The target is a DUF302 domain-containing protein from Verrucomicrobiota.

Target sequence: MNNQQTSPNPDSPVFSRTTSTPADATAARLMEVAKENGFGTLHSYDLKQILTSKGFPQTKACHVLEVCNPAQASKVLAADYGMNIMLPCRISVYEDDGKTVIAMARPASLIGLFAPKAELQAVAREVESTMVKIIEDTAGGS

Starting nanobody, numbered sequentially like the target: QVQLQESGGGLVQAGGSLRLSCAASGNTSIINTLGWYRQAPGKEREFVAAITRDLRPTYADSVKGRFTISRDNAKNTVYLQMNSLKPEDTAVYYCASIWGTYWGQGTQVTVSS

Co-folded model of the target and the binder:
């Protein structure tokens, strides 16, 4: 559980916000807000349903969304093909203590672990800025 | 449709300073990160610095500590303060969006020994 705090702090590897909207509805709204900001949803995983169907019952909602901006992916691959391991961006929407958490590992923090070319770090910072806006708008809007 | 216009280039002695400006016009709401690239004669264009709309800067190692990028969102303008200039900083400096979609025409910076 990596949502002990919601923080815009660039030094924290996790960015999160909470909302009172249920997790299923929040995940659907997130996909809409992401699309409005140029990020398509490649896949969505309902971990509660998946694990329960395989014999591992879950009581709390957990959605993992894989979102992608094609220009981002293309630039990452062109600059350093091996950095594909960072693609696509992931956002989790899950139930915690009666509230919904929307969280991501910060793209700029993650890519920094690989000592990337400066230009790629700049790309990751813009991606992160857009993802923060997506999460905040999802959490703050109705 | 976005237009980027550089200014502030010129001739300067080694050790000196210049400040470049890049004014963005048109549908600027679609631009988040703006930056500077440079190209010296006979060399490939290289990344210099970039800054996000929320003011997070990134610098190439070769300019870190000497150049400062800044941004005035109200004026849609990005600045590059270049201090401690060296002859190897001589290049045409281009303002560009980080995605490579929009480029200015470039401004010449010449650093003499």
């Amino acid at each position: 559980m990596n949502n002990q705090q919601t923080s815009p702090n660039p030094d924290s590897p996790v960015f999160s916000r909470t909302t009172s909207t249920p997790a299923d509805a929040t995940a659907a709204r997130l996909m809409e807000v992401a699309k409005e900001n140029g990020f398509g949803t490649l896949h969505s995983y309902d971990l509660k349903q998946i694990l329960t169907s395989k014999g591992f019952p879950q009581t709390k909602a957990c959605h993992v969304l894989e979102v992608c901006n094609p220009a981002q992916a293309s630039k990452v691959l062109a600059a350093d093909y091996g950095m594909n391991i960072m693609l696509p961006c992931r956002i989790s929407v899950y139930e915690d203590d009666g509230k919904t958490v929307i969280a991501m590992a910060r793209p700029a923090s993650l890519i920094g672990l690989f000592a990337p070319k400066a230009e790629l770090q700049a790309v990751a910072r813009e991606v992160e800025s857009t993802m923060v806006k997506i999460i905040e708008d999802t959490a703050g809007g109705s | 449709q976005v237009q980027l216009q550089e200014s502030g280039g010129g001739l300067v002695q080694a050790g000196g300073s210049l400040r470049l400006s890049c004014a963005a016009s048109g549908n600027t709401s679609i631009i988040n990160t703006l930056g500077w690239y440079r190209q010296a004669p006979g060399k490939e264009r290289e990344f210099v610095a970039a800054i996000t709309r929320d003011l997070r800067p990134t610098y190439a190692d070769s300019v870190k500590g000497r150049f400062t990028i800044s941004r005035d969102n109200a004026k849609n303008t990005v600045y590059l303060q270049m201090n401690s200039l060296k002859p190897e900083d001589t290049a045409v400096y281009y303002c560009a969006s980080i995605w490579g979609t929009y480029w200015g025409q470039g401004t010449q910076v010449t650093v003499s020994s």

All structures here are computer models of the two proteins together, and every binding outcome is predicted from them rather than measured.

What happens if the nanobody takes T58S and W99R together? Its Thr58, in CDR2, lies against the target's Ala118, Gln121 and Ala122 and hydrogen-bonds to Arg125. Its Trp99, in CDR3, covers the target's Ala71, Gln72, Val123 and Glu126, and hydrogen-bonds to that glutamate.

The pair is predicted to destabilize the complex greatly, so the starting design remains the incumbent, the best so far. No reliable binding arrangement emerges. Losing a methyl group and trading an aromatic ring for a charge could both weaken nonpolar contact.

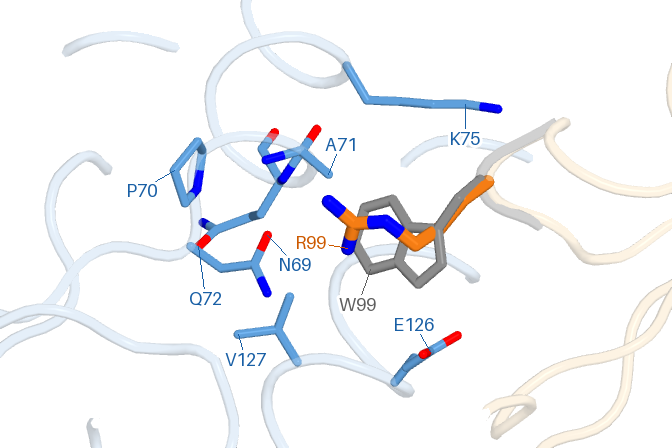
W99R is overlaid on the earlier pose near the target's Ala71, Gln72 and Glu126, with the old side chain gray, the new one orange and target residues blue. Dashes in these pictures mark polar contacts in a single prediction; some don't hold up in repeat predictions, and the text doesn't count them.

How does I98N fare? The binder's Ile98, in CDR3, touches the target's Ala122 and hydrogen-bonds through its backbone to Lys75.

Predicted affinity falls steeply, and the edit is dropped. The model cannot place this candidate with confidence. With these neighboring residues, isoleucine may supply nonpolar contact that an amide cannot replace.

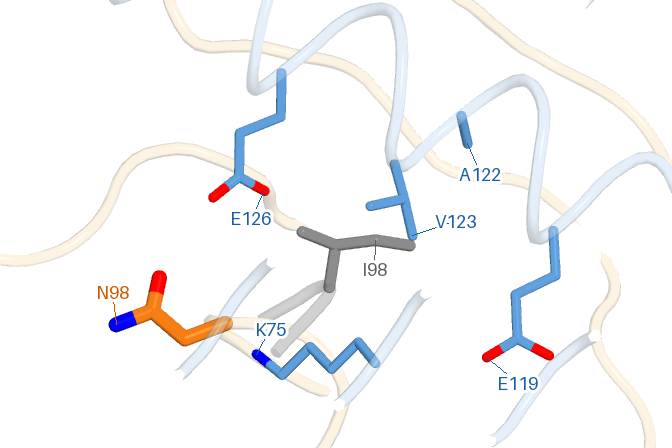
I98N is shown with the target's Lys75, Ala122, Val123 and Glu126.

What about Y59L with W99Y? The binder's Tyr59, in CDR2, only grazes the target's Ala118, while Trp99 spans the patch from Ala71 to Glu126.

The pair is predicted to be beneficial, and this candidate becomes the incumbent. Leu59 is just as peripheral as the tyrosine was. Tyr99 meets the target's Ala71, Gln72, Glu126 and Val127, and Glu126 gains a hydrogen bond from the binder's Asn32 and contact with Ile98. The smaller ring may let its neighbors settle closer, although neither edit is tested alone.

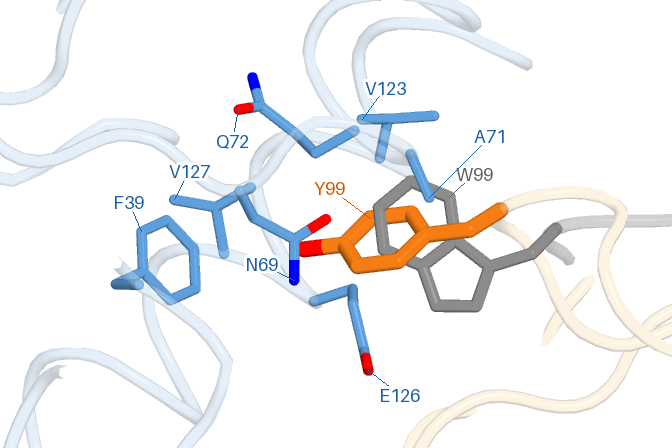
W99Y is shown among the target's Ala71, Gln72, Val123, Glu126 and Val127.

Does I98N behave any differently beside Tyr99? Here the binder's Ile98 rests on the target's Ala122, Val123 and Glu126, with its backbone still bonded to Lys75.

The edit is again predicted to be strongly deleterious and is left behind. With no dependable pose, one can only infer that isoleucine's bulk matters when an aromatic residue sits next door.

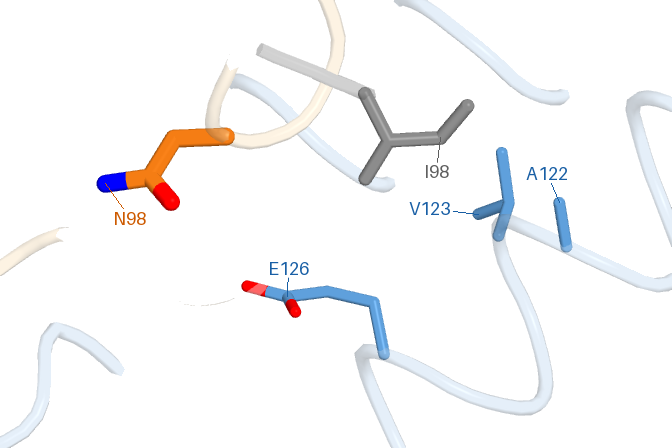
I98N is overlaid on the earlier pose by the target's Ala122, Val123 and Glu126.

What does Y99M do? The binder's tyrosine ring lies across the target's Ala71, Gln72, Glu126 and Val127.

The edit is predicted to be neutral, and the incumbent stays. Met99 touches the target's Gln72, Val123 and Glu126. The binder's Asp54 gains a hydrogen bond to Ser129 as Asn32 loses its bond to Glu126. A flexible nonpolar chain can apparently stand in for the ring.

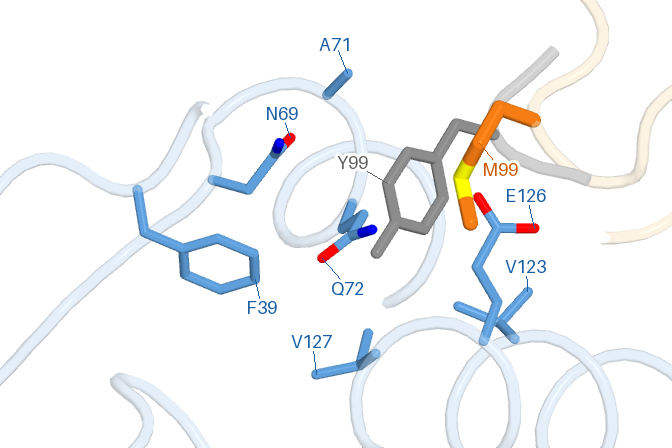
Y99M is shown with the target's Gln72, Val123, Glu126 and Val127.

Where do T52I and Y99F lead? The binder's Thr52, in CDR2, leans on the target's Arg125, and Tyr99 occupies the patch around Gln72 and Val127.

Predicted affinity drops sharply, and neither edit is kept. The candidate has no convincing placement. Each edit removes a hydroxyl, and isoleucine adds bulk beside Arg125, but the known contacts do not reveal which change matters.

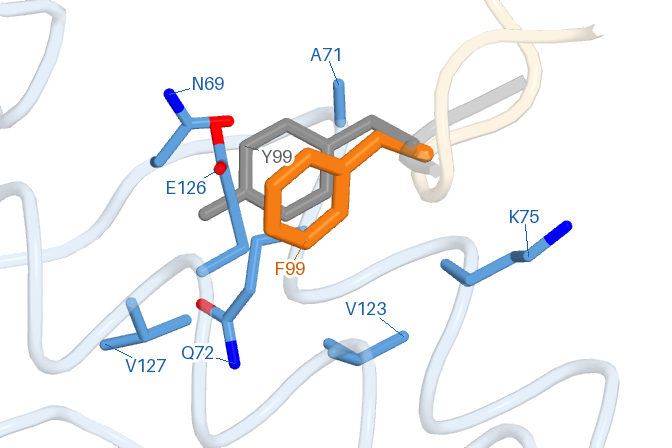
Y99F is overlaid on the earlier pose near the target's Ala71, Gln72, Glu126 and Val127.

What comes of combining N32P, A50G, R56Y and T58Y? In CDR1, the binder's Asn32 hydrogen-bonds to the target's Glu126. In CDR2, Ala50 brushes Ala122 and Thr58 bonds to Arg125. The binder's Arg56 forms a salt bridge with Glu128 and bonds to Ser129 and the backbone of Arg125, whose positive charge lies close to its own.

Predicted affinity is essentially unchanged, so the incumbent holds. Pro32 hardly reaches the target and Gly50 makes no lasting contact. Both new tyrosines lie against the target's Arg125, which also gains a salt bridge from the binder's Asp54. These gains may offset the lost bonds, including those from the backbones of the binder's Pro57 and Ile98.

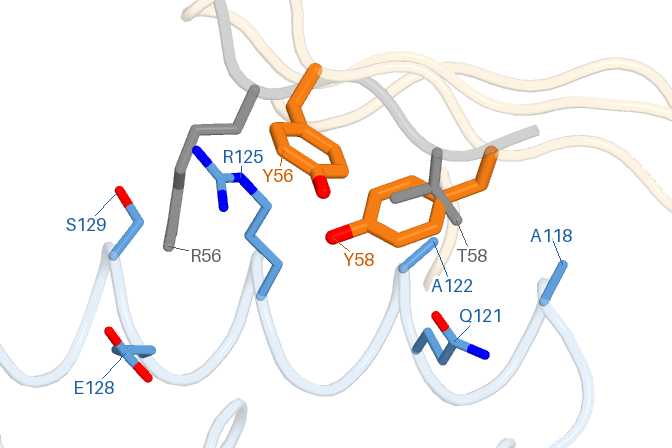
T58Y and R56Y are shown with the target's Gln121, Ala122, Arg125 and Glu128.

How do R56N, T58L, I98V and Y99E work out together? The binder's Arg56 and Thr58 both engage the target's Arg125, while Ile98 and Tyr99 both touch Glu126 and its nonpolar neighbors.

The set is predicted to destabilize the complex severely and is discarded. No trustworthy pose is found. Glu99 would bring a negative charge toward the target's Glu126, a plausible cost, though the other edits also remove polar bonds or nonpolar surface.

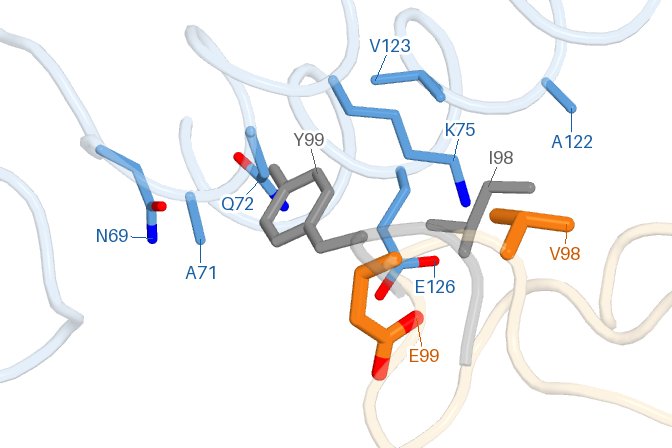
Y99E and I98V are shown near the target's Gln72, Ala122, Val123 and Glu126.

And T58N, Y99M, G100R and T101R? The binder's Thr58 sits by the target's Ala122 and Arg125, and Tyr99 by Gln72 and Glu126. Further along CDR3, Gly100 skims Lys75 and Thr101 has no consistent partner.

Predicted affinity falls a long way, the pose is unresolved, and the incumbent stays. Since Y99M alone is neutral, suspicion falls on the other edits. The arginines might crowd the loop or repel the target's Lys75.

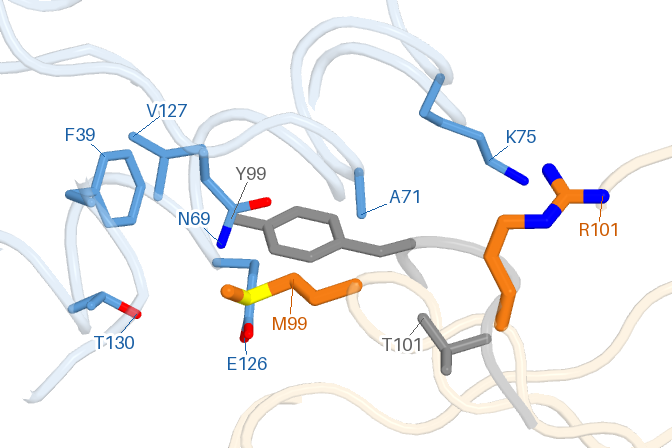
Y99M and T101R are overlaid on the earlier pose near the target's Ala71, Lys75 and Glu126.

What follows from N32D, R56Q, G100P and T101N? The binder's Asn32 bonds to the target's Glu126 and Arg56 pairs with Glu128, while Gly100 and Thr101 have little or no contact.

This combination is predicted to be highly deleterious and is not retained. The model settles on no clear complex. Aspartate could repel Glu126, glutamine cannot form the salt bridge, and proline may distort CDR3.

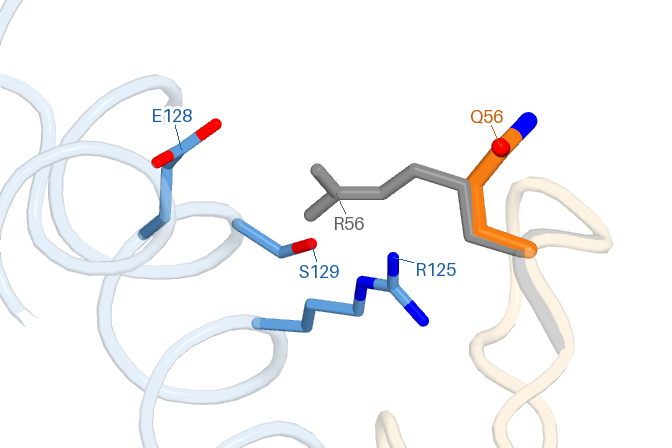
R56Q is overlaid on the earlier pose beside the target's Arg125, Glu128 and Ser129.

What is the effect of N32D, T33S, T58V and Y99F? The binder's Asn32 and Thr33, both in CDR1, hydrogen-bond to the target's Glu126, with Thr33 using both side chain and backbone. Thr58 bonds to Arg125, and Tyr99 lies against Gln72 and Val127.

Predicted affinity falls markedly, so the incumbent is unchanged. Ser33 preserves the bonds to Glu126, and Phe99 still covers much the same patch. Asp32, however, puts a like charge beside Glu126 even as it bonds to Ser129, and Val58 cannot hydrogen-bond to Arg125. Those are the likeliest costs.

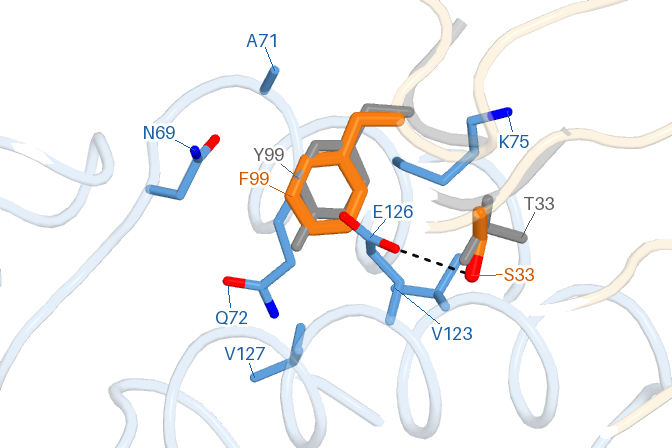
Y99F and T33S are shown with the target's Gln72, Val123, Glu126 and Val127.

What about T58D by itself? The binder's threonine contacts the target's Ala118, Gln121 and Ala122 and offers its hydroxyl to Arg125.

The edit is predicted to stabilize the complex, giving a new incumbent. Asp58 forms a salt bridge with Arg125 and stays against Gln121 and Ala122. The charge pair seems to outweigh several losses, among them the binder's Arg56 bridge to Glu128, its Pro57 backbone bond to Arg125 and its Phe47 contact with Ala122.

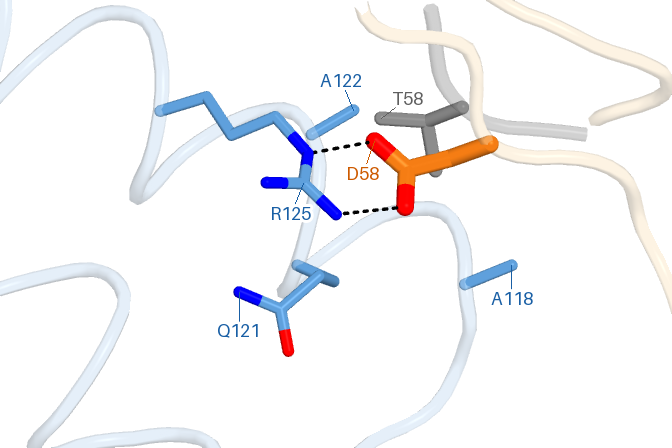
T58D is shown with the target's Ala118, Gln121, Ala122 and Arg125.

How do R56K and D58E compare with the residues they replace? The binder's Arg56 now merely sits near the like-charged Arg125 of the target, with which Asp58 is paired.

Predicted affinity falls, and both edits are dropped. Glu58 keeps the salt bridge, while Lys56 presses against Arg125. Closer like charges or a more flexible acid could be responsible, but the similar contacts leave the cause uncertain.

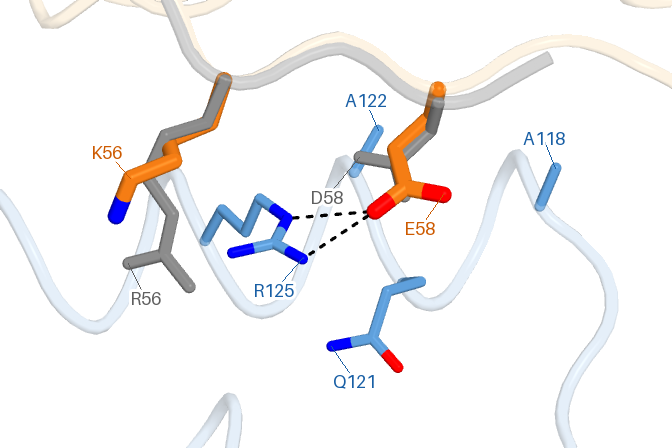
D58E and R56K are shown by the target's Gln121, Ala122 and Arg125.

What results from T33R, R56H, P57S and Y99H? The binder's Thr33 bonds to the target's Glu126, Arg56 and Pro57 lie loosely by Arg125, and Tyr99 touches Asn69, Gln72, Glu126 and Val127.

The edits are predicted to destabilize the complex drastically and are set aside. No credible pose remains. Arginine complements Glu126 in charge but may be too long for threonine's close-fitting site, though it is only one of several suspects.

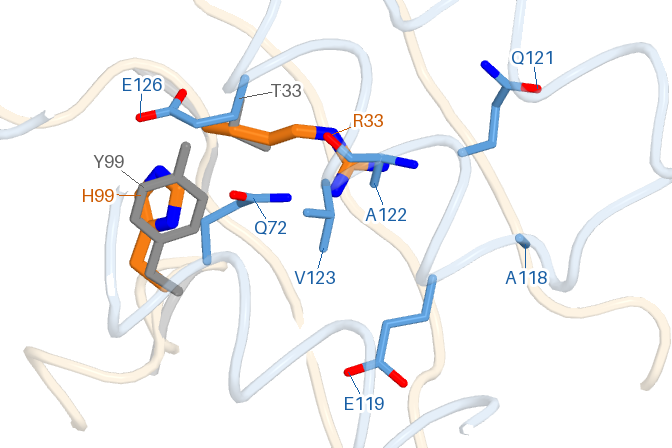
Y99H and T33R are overlaid on the earlier pose near the target's Gln72, Ala122 and Glu126.

What happens with R56W, D58T, I98N and Y99M? The binder's Arg56 and Asp58 flank the target's Arg125, with like and opposite charge respectively. Ile98 rests on Ala122, Val123 and Glu126, and Tyr99 reaches from Asn69 to Val127.

Predicted affinity rises, and this candidate takes over as the incumbent. The pose shifts. Trp56 lies against the target's Pro8, Ala108, Arg125 and Glu128 and hydrogen-bonds to Asn9 and the backbone of Pro8. Thr58 regains its original contacts, and the binder's Asn32 now bonds to Ser129 and Thr130 instead of Glu126.

Asn98 keeps only the backbone bond to the target's Lys75, while Met99 moves onto Lys75, Ala122 and Val123. Methionine thus covers surface that isoleucine vacates, which may explain why I98N is tolerated here. The broad tryptophan contact probably helps too, but no edit can take sole credit.

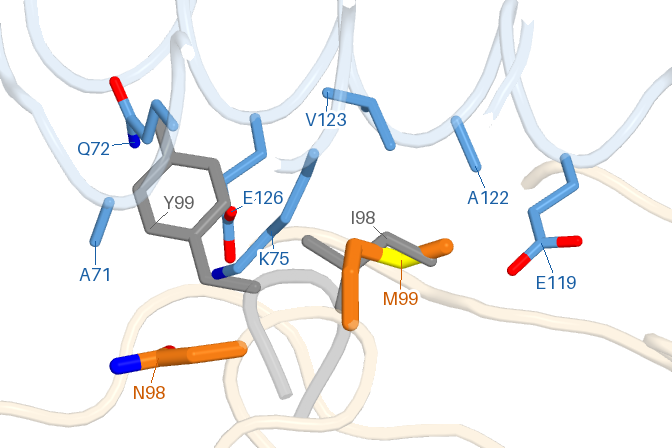
Y99M and I98N are shown with the target's Lys75, Ala122, Val123 and Glu126.

How do T33K and D54P fare? The binder's Thr33 still bonds to the target's Glu126, and Asp54, in CDR2, bonds to Ser129.

They are predicted to be very deleterious and are not kept. The binder cannot be positioned reliably. Lysine may fit poorly where a short hydroxyl side chain serves, and proline removes a hydrogen-bonding group while constraining the loop.

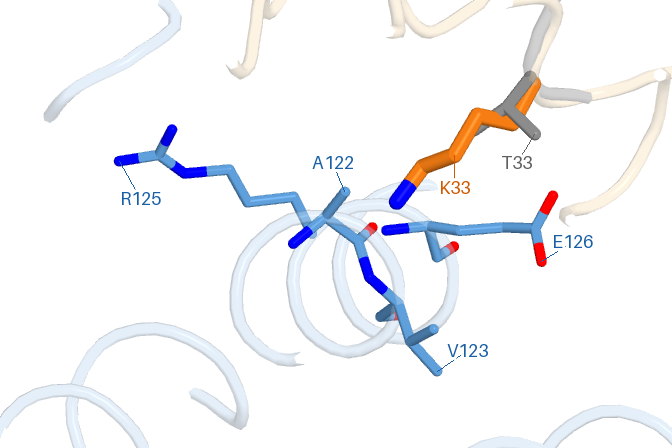
T33K is overlaid on the earlier pose beside the target's Ala122, Arg125 and Glu126.

What do T52A and P57G change? The binder's Thr52 touches the target's Arg125 and Ser129, and Pro57 bonds to Arg125 through its backbone.

The pair is predicted to destabilize the complex, leaving the incumbent in place. Neither new residue keeps a lasting contact, and the pose shifts. The binder's Asp54 trades Ser129 for a salt bridge with Arg125, while Trp56 loses Ala108 and Tyr37 no longer rests on Glu119. Smaller residues and a looser backbone probably support CDR2 less well.

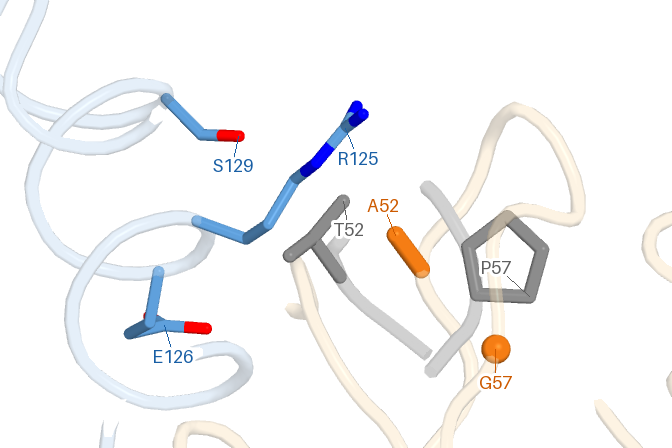
T52A and P57G are shown with the target's Arg125, Glu126 and Ser129.

What about T52H with W56S? The binder's Thr52 sits against the target's Arg125 and Ser129, and Trp56 stretches from that arginine to Pro8, Asn9 and Ala108.

Predicted affinity plunges, and the edits are rejected. In a shifted pose, His52 touches Arg125 and bonds to Ser129, but Ser56 only grazes Arg125, and the binder's Asn32 and Asp54 lose their bonds to Ser129. Losing the large tryptophan surface is the likeliest cause, although histidine may contribute.

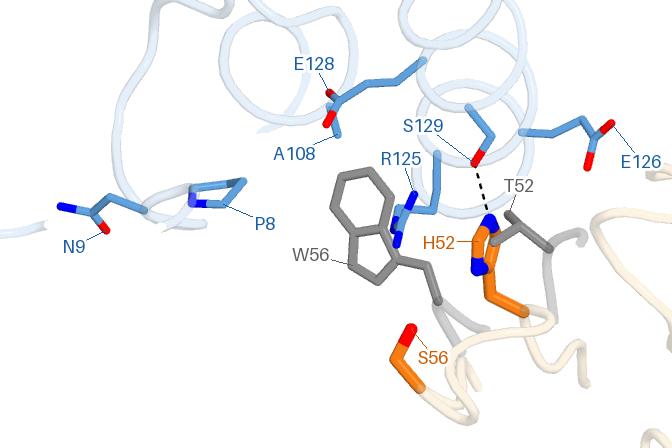
W56S and T52H are shown with the target's Pro8, Asn9, Ala108, Arg125 and Ser129.

The best design overall carries R56W, Y59L, I98N and W99M relative to the start. It has a confidently modeled interface and is predicted to bind far more strongly than the starting nanobody.

Final sequence: QVQLQESGGGLVQAGGSLRLSCAASGNTSIINTLGWYRQAPGKEREFVAAITRDLWPTLADSVKGRFTISRDNAKNTVYLQMNSLKPEDTAVYYCASNMGTYWGQGTQVTVSS

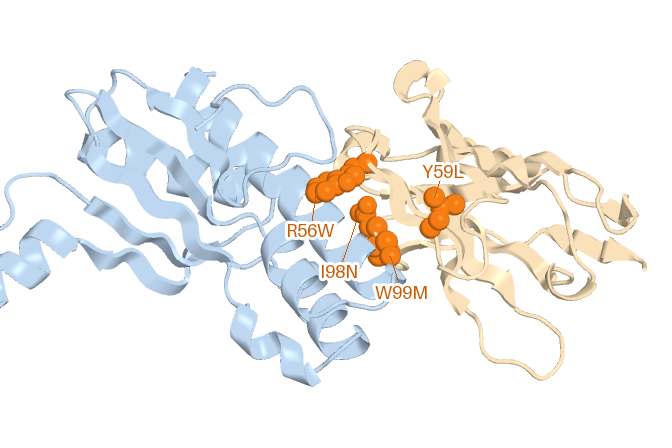
The whole final complex is shown with the target pale blue, the binder pale orange and the side chains that differ from the start as orange spheres.

The predictions favor a binder that grips the target's helix from Ala118 to Thr130, especially Arg125 and Glu126. In the binder's CDR1, they favor uncharged hydrogen-bonding residues, Asn32 and Thr33. The framework's Tyr37 and Phe47, never edited, cover the end around Glu119.

In CDR2, they favor Thr52 and Pro57 around the target's Arg125, Asp54 for Ser129, and a large tryptophan at 56 reaching Pro8 and Asn9. Position 58 does best with a short partner for Arg125, either threonine or aspartate. In CDR3, they favor a backbone bond from 98 to the target's Lys75 and nonpolar cover for Ala122 and Val123, supplied by Ile98 beside Tyr99 or by Met99 in the final design.

Candidates with an acid at binder position 32, a long basic residue at 33 or a charge at 99 all have much lower predicted affinity, though each carries other edits too. The clearest thing to avoid is replacing Ile98 with asparagine when no neighboring side chain takes over its nonpolar contacts.